# Side-chain swaps in a nanobody directed at a bacterial serine acetyltransferase

Target, a bacterial serine acetyltransferase: MMLLDIERWSKQYYYSSNIYFQLVYLLKFCPSFRNIFYFRCSNIPNIIQNIFCRPDPNFYIADYIPNTFNCIEGGGIFVVHSFGTRIRAKYIGYGCIFRQLTTIGVKSTDRPLEVPTILNNVDFGANVCCFGNITIGNNVVIGAGSVVTKDVPDNAIVAGNPARIIGYRNI

Starting nanobody: QVQLQESGGGLVQPGGSLRLSCAASGTTVSTNLMGWYRQAPGKERELVASIYSNGYLYYAESVEGRFTISRDNVKNTLYLQMNSLKPEDTAMYYCRDMTKNSWGQGTQVTVSS

Co-folded model of the target and the binder:
């Protein structure tokens, strides 16, 4: 999983073909990459985090069930811009892209375990709200400013508040 | 190579029960997000139930309380117990490895009114 993240982030922030040097570069210079890295490796000692600086304080990603469920099970997760993005999900698959001001989480405080499941290659626009016990299918595109509260089928393009299917991607 | 083989479909009267099975190979049902989908004629495929690696369960509102997803980690098999079946449950049912994006070929469930 982390190797796929390094590969994906290297397309944007390349330093070295040596995987170790490239990882150190990403950890040193990309605060939002740190958030993803520390989240995947929930057992990383505080000493390591102190060496490579803190994660971005304006980007939050969490397990919905701490220490027992790591929701990022897919590799190649990329965050174009991270400011104000907060992610609480049951599952995040491969190759998903997130942008700023995006909230993924519960629909109602009365149902705190009802957070989204996000499959593979989902492309989130900026300022997206994605709430509730819903599944976002493979290869979905969510337009900027959308509010998604219902399941989205594979390959759909959705936009609006409430979000509606406006098209489908060709695979 | 992931292979998923569904079985257990058939014709049943309203109020009846069926148990679907999905035998998996090339993947591990205990470590992946596994689910059952269904597709009625003329409709899109919809998620019915899923089971997470940690045992967490999801059910669509239309089937909650009637359907139960489970797995056997020794047999590497996913199950869907369907009780109190209704005519609107008539569909082709598919097993999916949602982590690897692999589908079974499906098994038909028909609930005659």
């Amino acid at each position: 999983m982390m190797l796929l993240d390094i590969e994906r982030w290297s397309k944007q922030y390349y330093y070295s073909s040596n995987i170790y040097f490239q990882l150190v570069y990403l950890l040193k210079f990309c605060p939002s990459f740190r958030n993803i890295f520390y989240f995947r490796c929930s057992n990383i000692p505080n000493i390591i985090q102190n060496i490579f600086c803190r994660p971005d304080p304006n980007f939050y990603i969490a397990d919905y069930i701490p220490n027992t469920f790591n929701c990022i099970e897919g590799g190649g997760i990329f965050v174009v811009h991270s400011f104000g993005t907060r992610i609480r999900a049951k599952y995040i698959g491969y190759g998903c892209i997130f942008r700023q001001l995006t909230t993924i989480g519960v629909k109602s405080t009365d149902r705190p375990l009802e957070v989204p499941t996000i499959l593979n290659n989902v492309d989130f626009g900026a300022n997206v709200c994605c709430f509730g016990n819903i599944t976002i299918g493979n290869n979905v595109v969510i337009g900027a400013g959308s509010v998604v509260t219902k399941d989205v089928p594979d390959n759909a393009i959705v936009a609006g508040n409430p979000a509606r299917i406006i098209g489908y991607r060709n695979i | 190579q992931v292979q998923l083989q569904e079985s257990g479909g058939g014709l049943v009267q309203p109020g009846g029960s069926l148990r679907l099975s999905c035998a998996a190979s090339g993947t591990t049902v205990s470590t992946n997000l596994m689910g059952w989908y269904r597709q009625a004629p003329g409709k899109e495929r919809e998620l019915v139930a899923s089971i997470y690696s940690n045992g967490y369960l999801y059910y669509a509102e239309s089937v909650e309380g009637r359907f139960t997803i489970s797995r056997d980690n020794v047999k590497n098999t996913l199950y869907l117990q369907m009780n109190s079946l209704k005519p609107e449950d008539t569909a082709m049912y598919y097993c999916r490895d949602m982590t690897k994006n692999s589908w079974g070929q499906g098994t038909q469930v028909t609930v005659s009114s």

Residues are numbered sequentially along each chain, without an antibody numbering scheme. The site consists mostly of target loops, plus the strand residue Y168. At the start, the binder's CDR2 lies against target I65, K90, T117 and N133, while CDR3 reaches target Y91, L119, N138 and D154. CDR1 and the framework also make contact.

All structures and outcomes here are model predictions, and experiments might show different effects. Each candidate is built from, and compared with, the best design so far, called the parent.

## Y56S + M98V

Y56S + M98V is predicted to diminish binding. In the parent, binder Y56 in CDR2 rests against target I65 and K90, and binder M98 in CDR3 against target L119. The candidate cannot be placed reliably, but both replacements are shorter and may leave these surfaces uncovered.

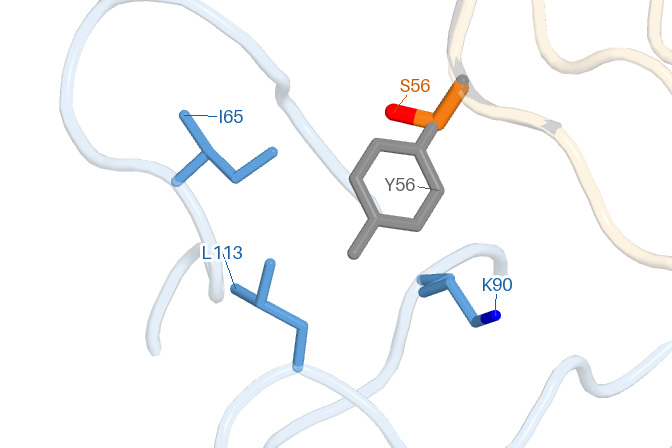
Y56S overlaid on the parent's pose near target I65, K90 and L113, with the old side chain gray, the new one orange and target residues blue. Each close-up shows one of several predicted models, with close polar atoms joined by dashes; the description keeps to bonds found in a majority of the models.

## Y52W + Y56L

Y52W + Y56L is also expected to hurt, and yields no dependable pose. Binder Y52 in CDR2 lies against target K90 and T117 and hydrogen-bonds to the latter. Tryptophan is bulkier and lacks the hydroxyl, while leucine at 56 gives up a flat ring. Either could spoil the fit around target K90.

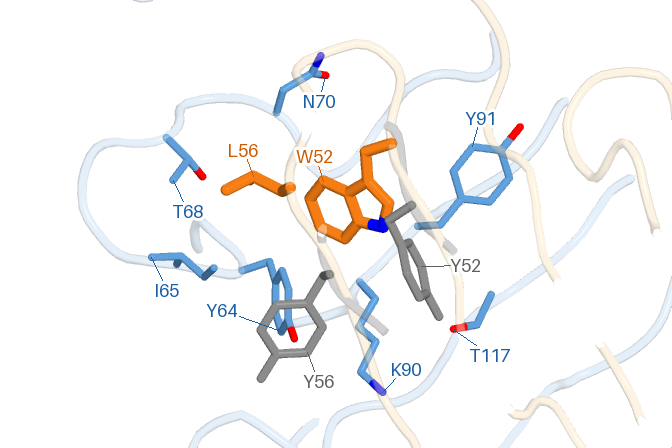
Y52W + Y56L beside target I65, K90 and T117.

## T99K + K100R

T99K + K100R is predicted to boost binding. Binder T99 hydrogen-bonds to target Y91, whereas the longer, positive K99 forms a salt bridge with target E73, leans on target Y94 and makes a backbone hydrogen bond to target N120. Binder position 100 has no stable contact before or after, so K99 is the likelier contributor, though it is not tested alone. The candidate becomes the parent.

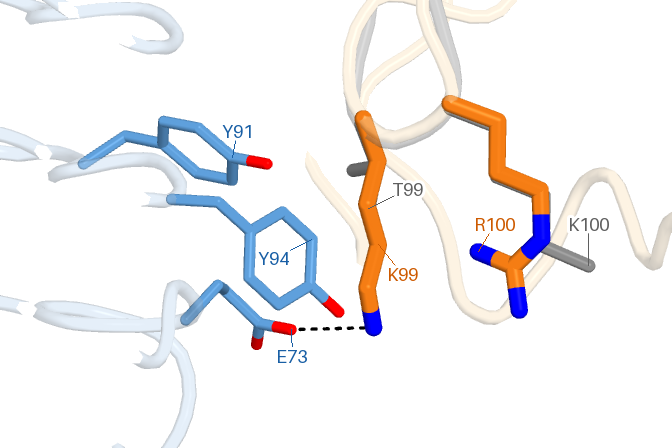
T99K + K100R with target E73, Y91 and Y94.

## Y52T + N54E

Y52T + N54E is far inferior by the score, and its placement is uncertain. Threonine keeps a hydroxyl but is probably too short to imitate binder Y52 at target K90 and T117. Glutamate adds length and charge at binder position 54, where asparagine only grazes target I65 and N70.

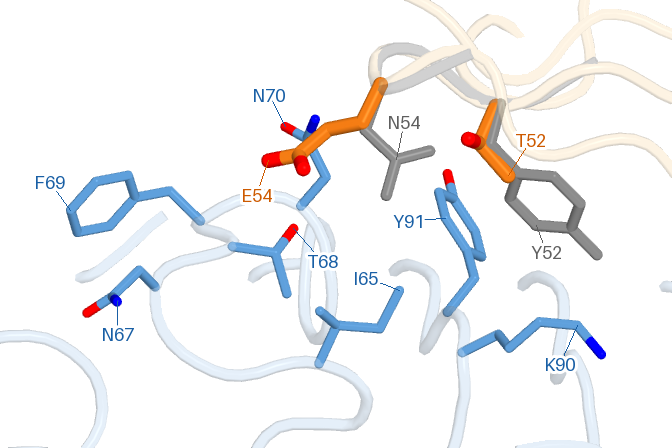
Y52T + N54E superimposed on the parent's pose near target I65, N70 and K90.

## S53K + N54D

S53K + N54D is predicted to be beneficial. Both CDR2 positions previously only brush the target. Now binder K53 forms a salt bridge with target E73, binder D54 hydrogen-bonds to target Y64, and both lie against target F69. A second positive charge plausibly suits the acidic E73.

Other contacts shift too. Binder Y52 moves its hydrogen bond from target T117 to E73 and packs against target Y91. The backbone of binder L57 bonds to target N133, while binder N101 loses its bond to target N138. Both swaps are carried forward.

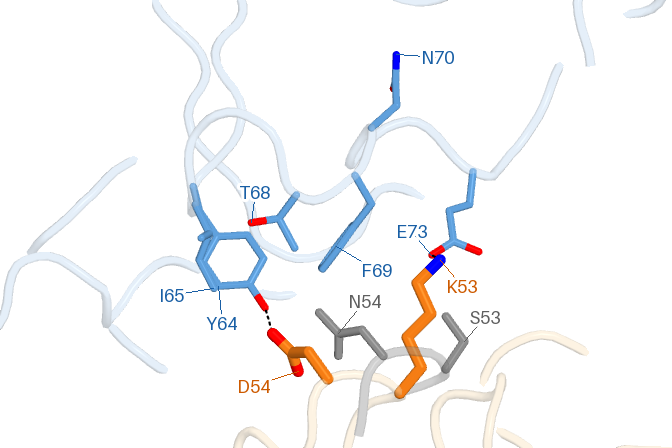
S53K + N54D among target Y64, F69 and E73.

## Y52F + K53S

Y52F + K53S is predicted to diminish binding sharply, with no trustworthy pose. Phenylalanine keeps the ring of binder Y52 but lacks the hydroxyl that bonds to target E73, and serine cannot replace the salt bridge from binder K53. Removing both links to that glutamate may explain the drop.

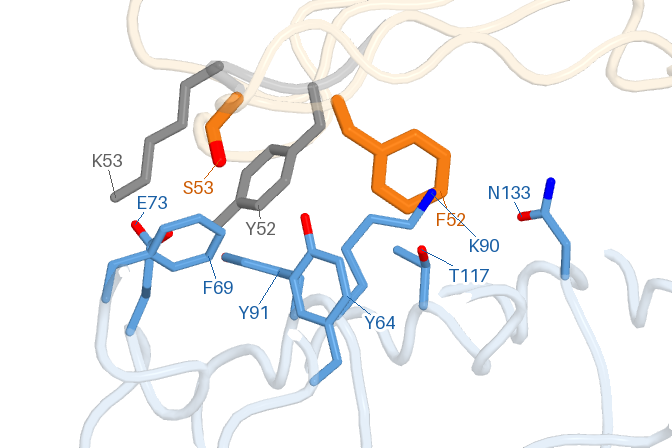
Y52F + K53S laid onto the parent's pose near target E73, K90 and Y91.

## L33M + Y56E

L33M + Y56E is expected to hurt considerably. In the parent, binder L33 in CDR1 sits against target Y91, and binder Y56 against target K90 and N133. Glutamate might seem a natural partner for K90, yet no convincing pose emerges. The ring may matter more than charge here, or flexible methionine may fit Y91 poorly.

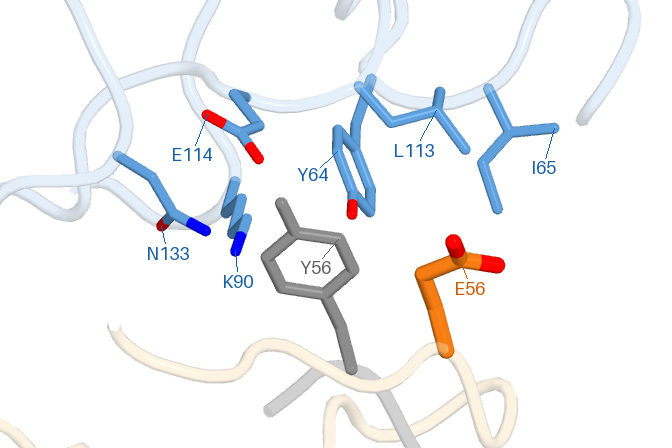
Y56E near target Y64, K90 and N133.

## K53T + K99Y

K53T + K99Y is predicted to be strongly deleterious. The candidate's pose is unresolved, but the swaps remove both binder lysines that pair with target E73. Neither threonine nor tyrosine can balance its charge, which offers a likely explanation.

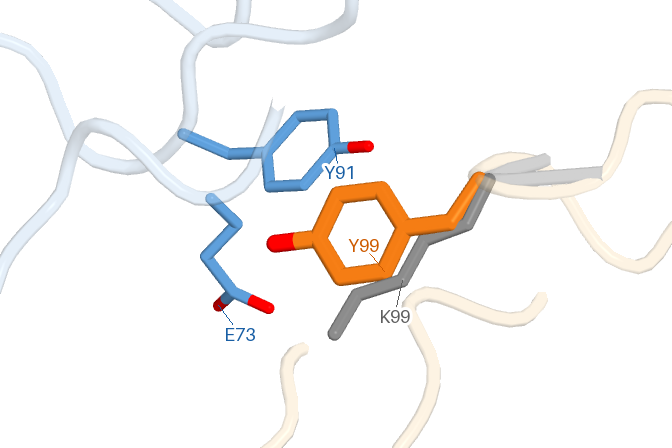
K99Y superimposed on the parent's pose beside target E73 and Y91.

## R96K + K99H

By the score, R96K + K99H is far inferior, and it too lacks a reliable pose. In the parent, binder R96 and K99 form salt bridges with target D154 and E73, respectively. Lysine retains arginine's charge but has less reach and fewer hydrogen-bond donors, and histidine is short and mostly uncharged. Either bridge could suffer.

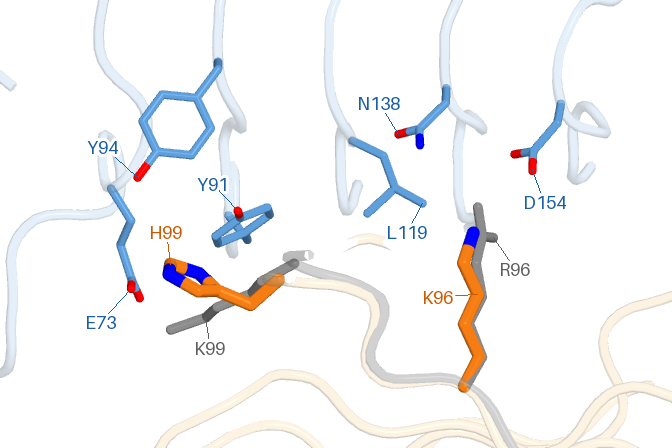
R96K + K99H overlaid on the parent's pose near target E73 and D154.

## D54F + N101L

A large loss of binding is predicted for D54F + N101L, which cannot be positioned with confidence. Phenylalanine cannot make the hydrogen bond from binder D54 to target Y64, and leucine replaces the polar binder N101 at the edge of target N138. These modest contacts do not clearly explain so large a drop.

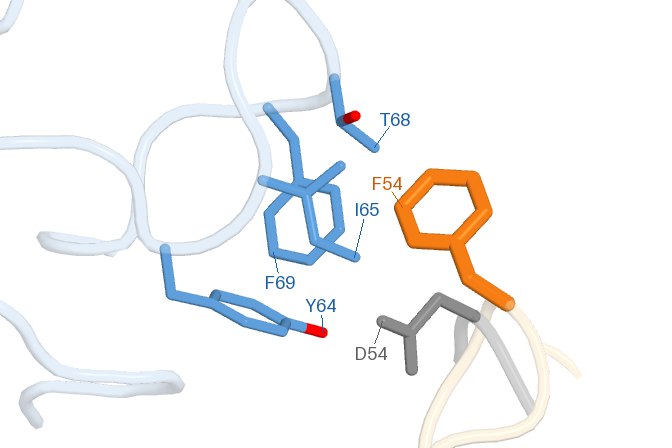
D54F laid onto the parent's pose near target Y64 and F69.

## Y52L + K99Y

Y52L + K99Y is expected to hurt greatly, and no credible pose is found. Leucine lacks both the ring that binder Y52 sets against target K90 and Y91 and the hydroxyl it offers target E73. Tyrosine at 99 removes a charge facing that same glutamate, possibly compounding the loss.

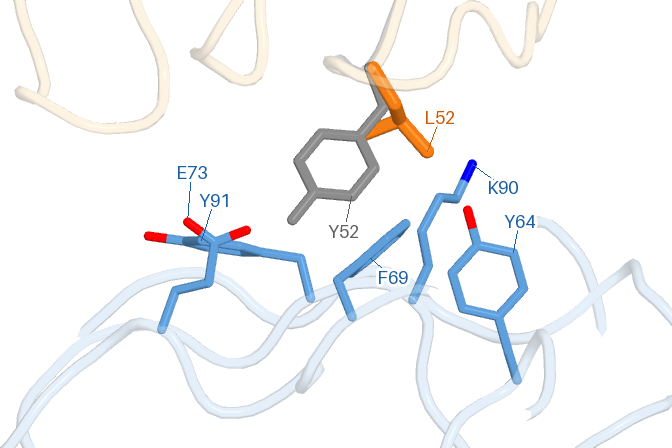
Y52L overlaid on the parent's pose near target E73, K90 and Y91.

## N32S + Y58N

N32S + Y58N is superior by the score. Binder Y58 in CDR2 packs against target N133 and D151 and hydrogen-bonds to D151, while the smaller N58 simply hydrogen-bonds to N133. Binder position 32 in CDR1 has no persistent contact in either form.

Binder Y52 switches its hydrogen bond from target E73 back to T117, against which it also packs. Binder K53 leaves target F69, and binder L57 loses its backbone bond to target N133. The smaller side chain may let CDR2 settle differently, but the contacts alone do not explain the gain. This candidate is the new parent.

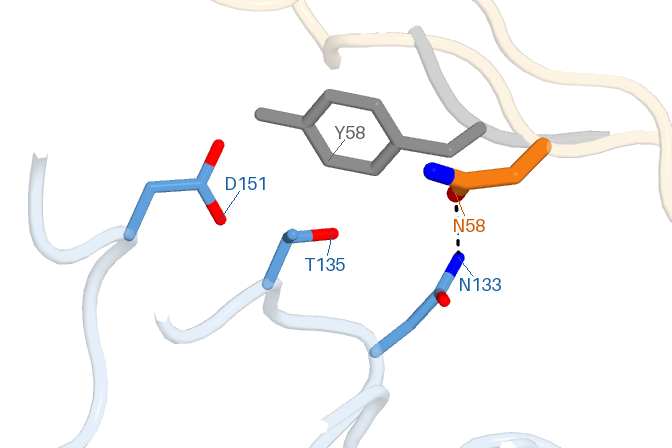
Y58N beside target N133, T135 and D151.

## D54G + Y56W

D54G + Y56W is predicted to diminish binding markedly. Binder G54 loses the hydrogen bond to target Y64 and has no lasting contact. Binder W56 lies against target Y64 and I65, where tyrosine covers Y64 and K90. Binder Y52 also leaves target K90 and T117 for E73, and binder N58 gains a bond to target T135. These new contacts apparently fail to offset the lost packing around K90.

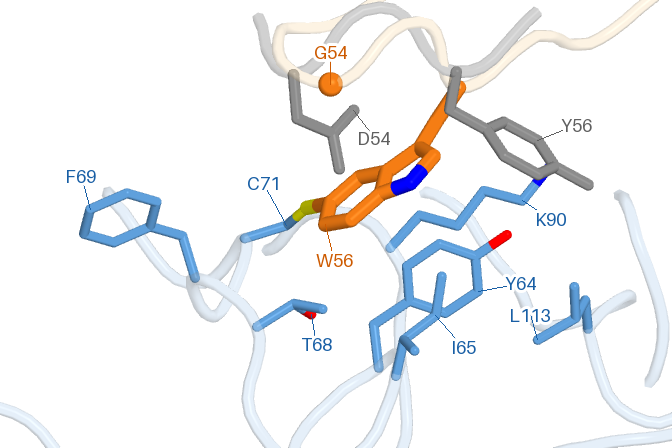
D54G + Y56W with target Y64, I65 and K90.

## Y52K + K53N

Y52K + K53N is predicted to be highly deleterious, leaving the pose in doubt. Lysine at binder position 52 replaces a ring with a positive charge beside the positive target K90. Asparagine at 53 cannot form a salt bridge with target E73, so shifting the charge along by one residue seems no substitute.

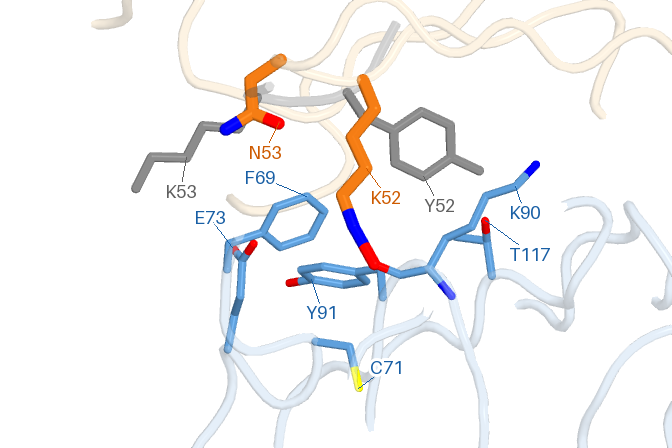
Y52K + K53N near target E73, K90 and T117.

## D54Y + N58Q

D54Y + N58Q is predicted to be neutral. Binder Y54 trades the hydrogen bond to target Y64 for packing against target F69. The longer binder Q58 hydrogen-bonds to target T135, D151 and the backbone of N133, and packs against N133 and I134.

Elsewhere, binder E44 gains packing with target Y168 and binder K53 with target F69, while binder Y52 exchanges its contacts with target T117 for a bond to E73. Additional contacts thus need not improve the prediction, and the parent is retained.

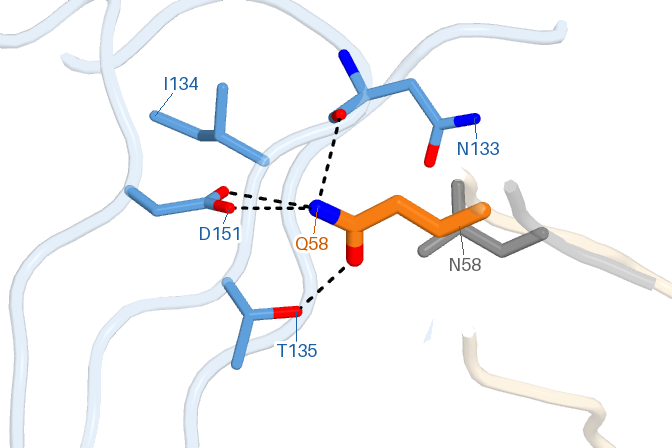
N58Q with target N133, I134, T135 and D151.

## Y52S + N58Q

Y52S + N58Q is expected to hurt substantially and gives no reliable pose. Glutamine at 58 is tolerated alongside D54Y, which casts suspicion on Y52S. Serine is probably too small to cover target K90 or reach target T117.

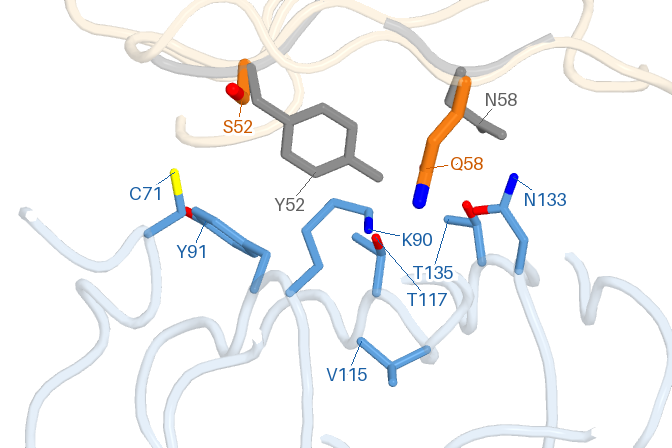
Y52S + N58Q laid onto the parent's pose near target K90, T117 and N133.

## R96L + N101F

R96L + N101F is far inferior by the score, with no well-defined placement. Leucine removes the charge that pairs binder R96 with target D154. Phenylalanine adds nonpolar bulk where binder N101 skims target N138 and D154. Both seem ill suited to this polar patch.

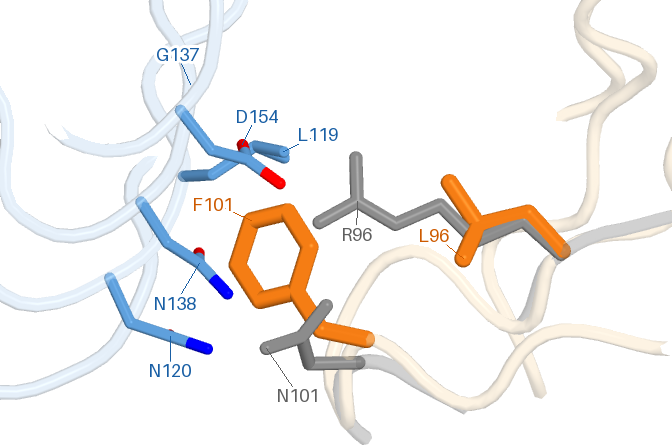
R96L + N101F superimposed on the parent's pose near target N138 and D154.

## Y52S + N58L

Y52S + N58L is predicted to diminish binding severely, and its pose is uncertain. The ring of binder Y52 is again missing beside target K90 and T117, and leucine cannot make the hydrogen bond from binder N58 to target N133. Since the other Y52S candidate also fares badly, the cost of leucine itself is unclear.

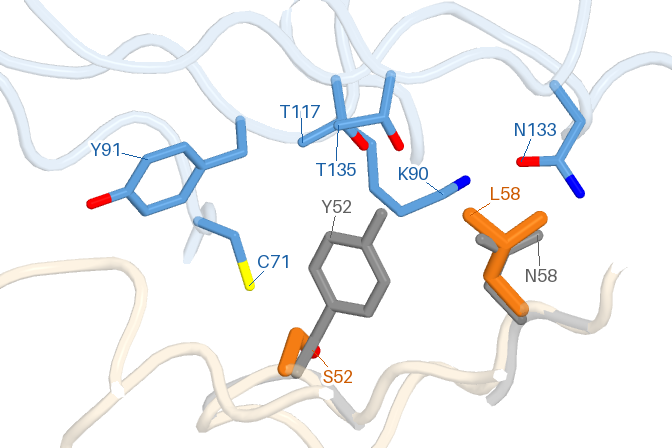
Y52S + N58L overlaid on the parent's pose near target K90, T117 and N133.

## The resulting design and the target's preferences

The best design carries N32S + S53K + N54D + Y58N + T99K + K100R. It is far superior to the starting nanobody by the score, although its predicted interface is only moderately confident.

Final sequence: QVQLQESGGGLVQPGGSLRLSCAASGTTVSTSLMGWYRQAPGKERELVASIYKDGYLNYAESVEGRFTISRDNVKNTLYLQMNSLKPEDTAMYYCRDMKRNSWGQGTQVTVSS

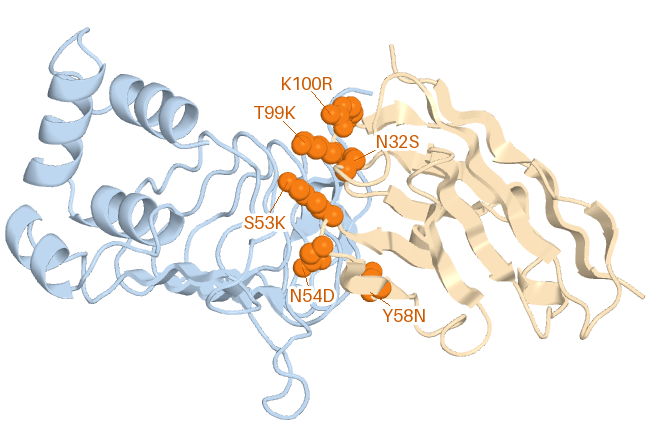
The whole final complex, with the target pale blue, the binder pale orange and side chains that differ from the start as orange spheres.

Because the swaps come in pairs, preferences at single positions are inferences. The predictions favor long, positive binder side chains facing the target's acids: K53 and K99 at target E73, and R96 at target D154. They also favor tyrosines at binder positions 52 and 56, both against target K90, with Y52 hydrogen-bonding to target T117 or E73. Every candidate replacing either tyrosine fares worse, even with another aromatic residue.

Binder position 58 appears to suit an amide that bonds to target N133, while position 54 accepts aspartate or, alongside Q58, tyrosine. Binder L33, L47 and M98 supply nonpolar packing against target Y91, T135 and L119, respectively, and binder E44 bonds to target Y168, though these are little tested or untested. The predictions argue against shrinking or charging the two tyrosines, removing the positive charges and, more tentatively, placing a hydrophobic residue at binder position 101.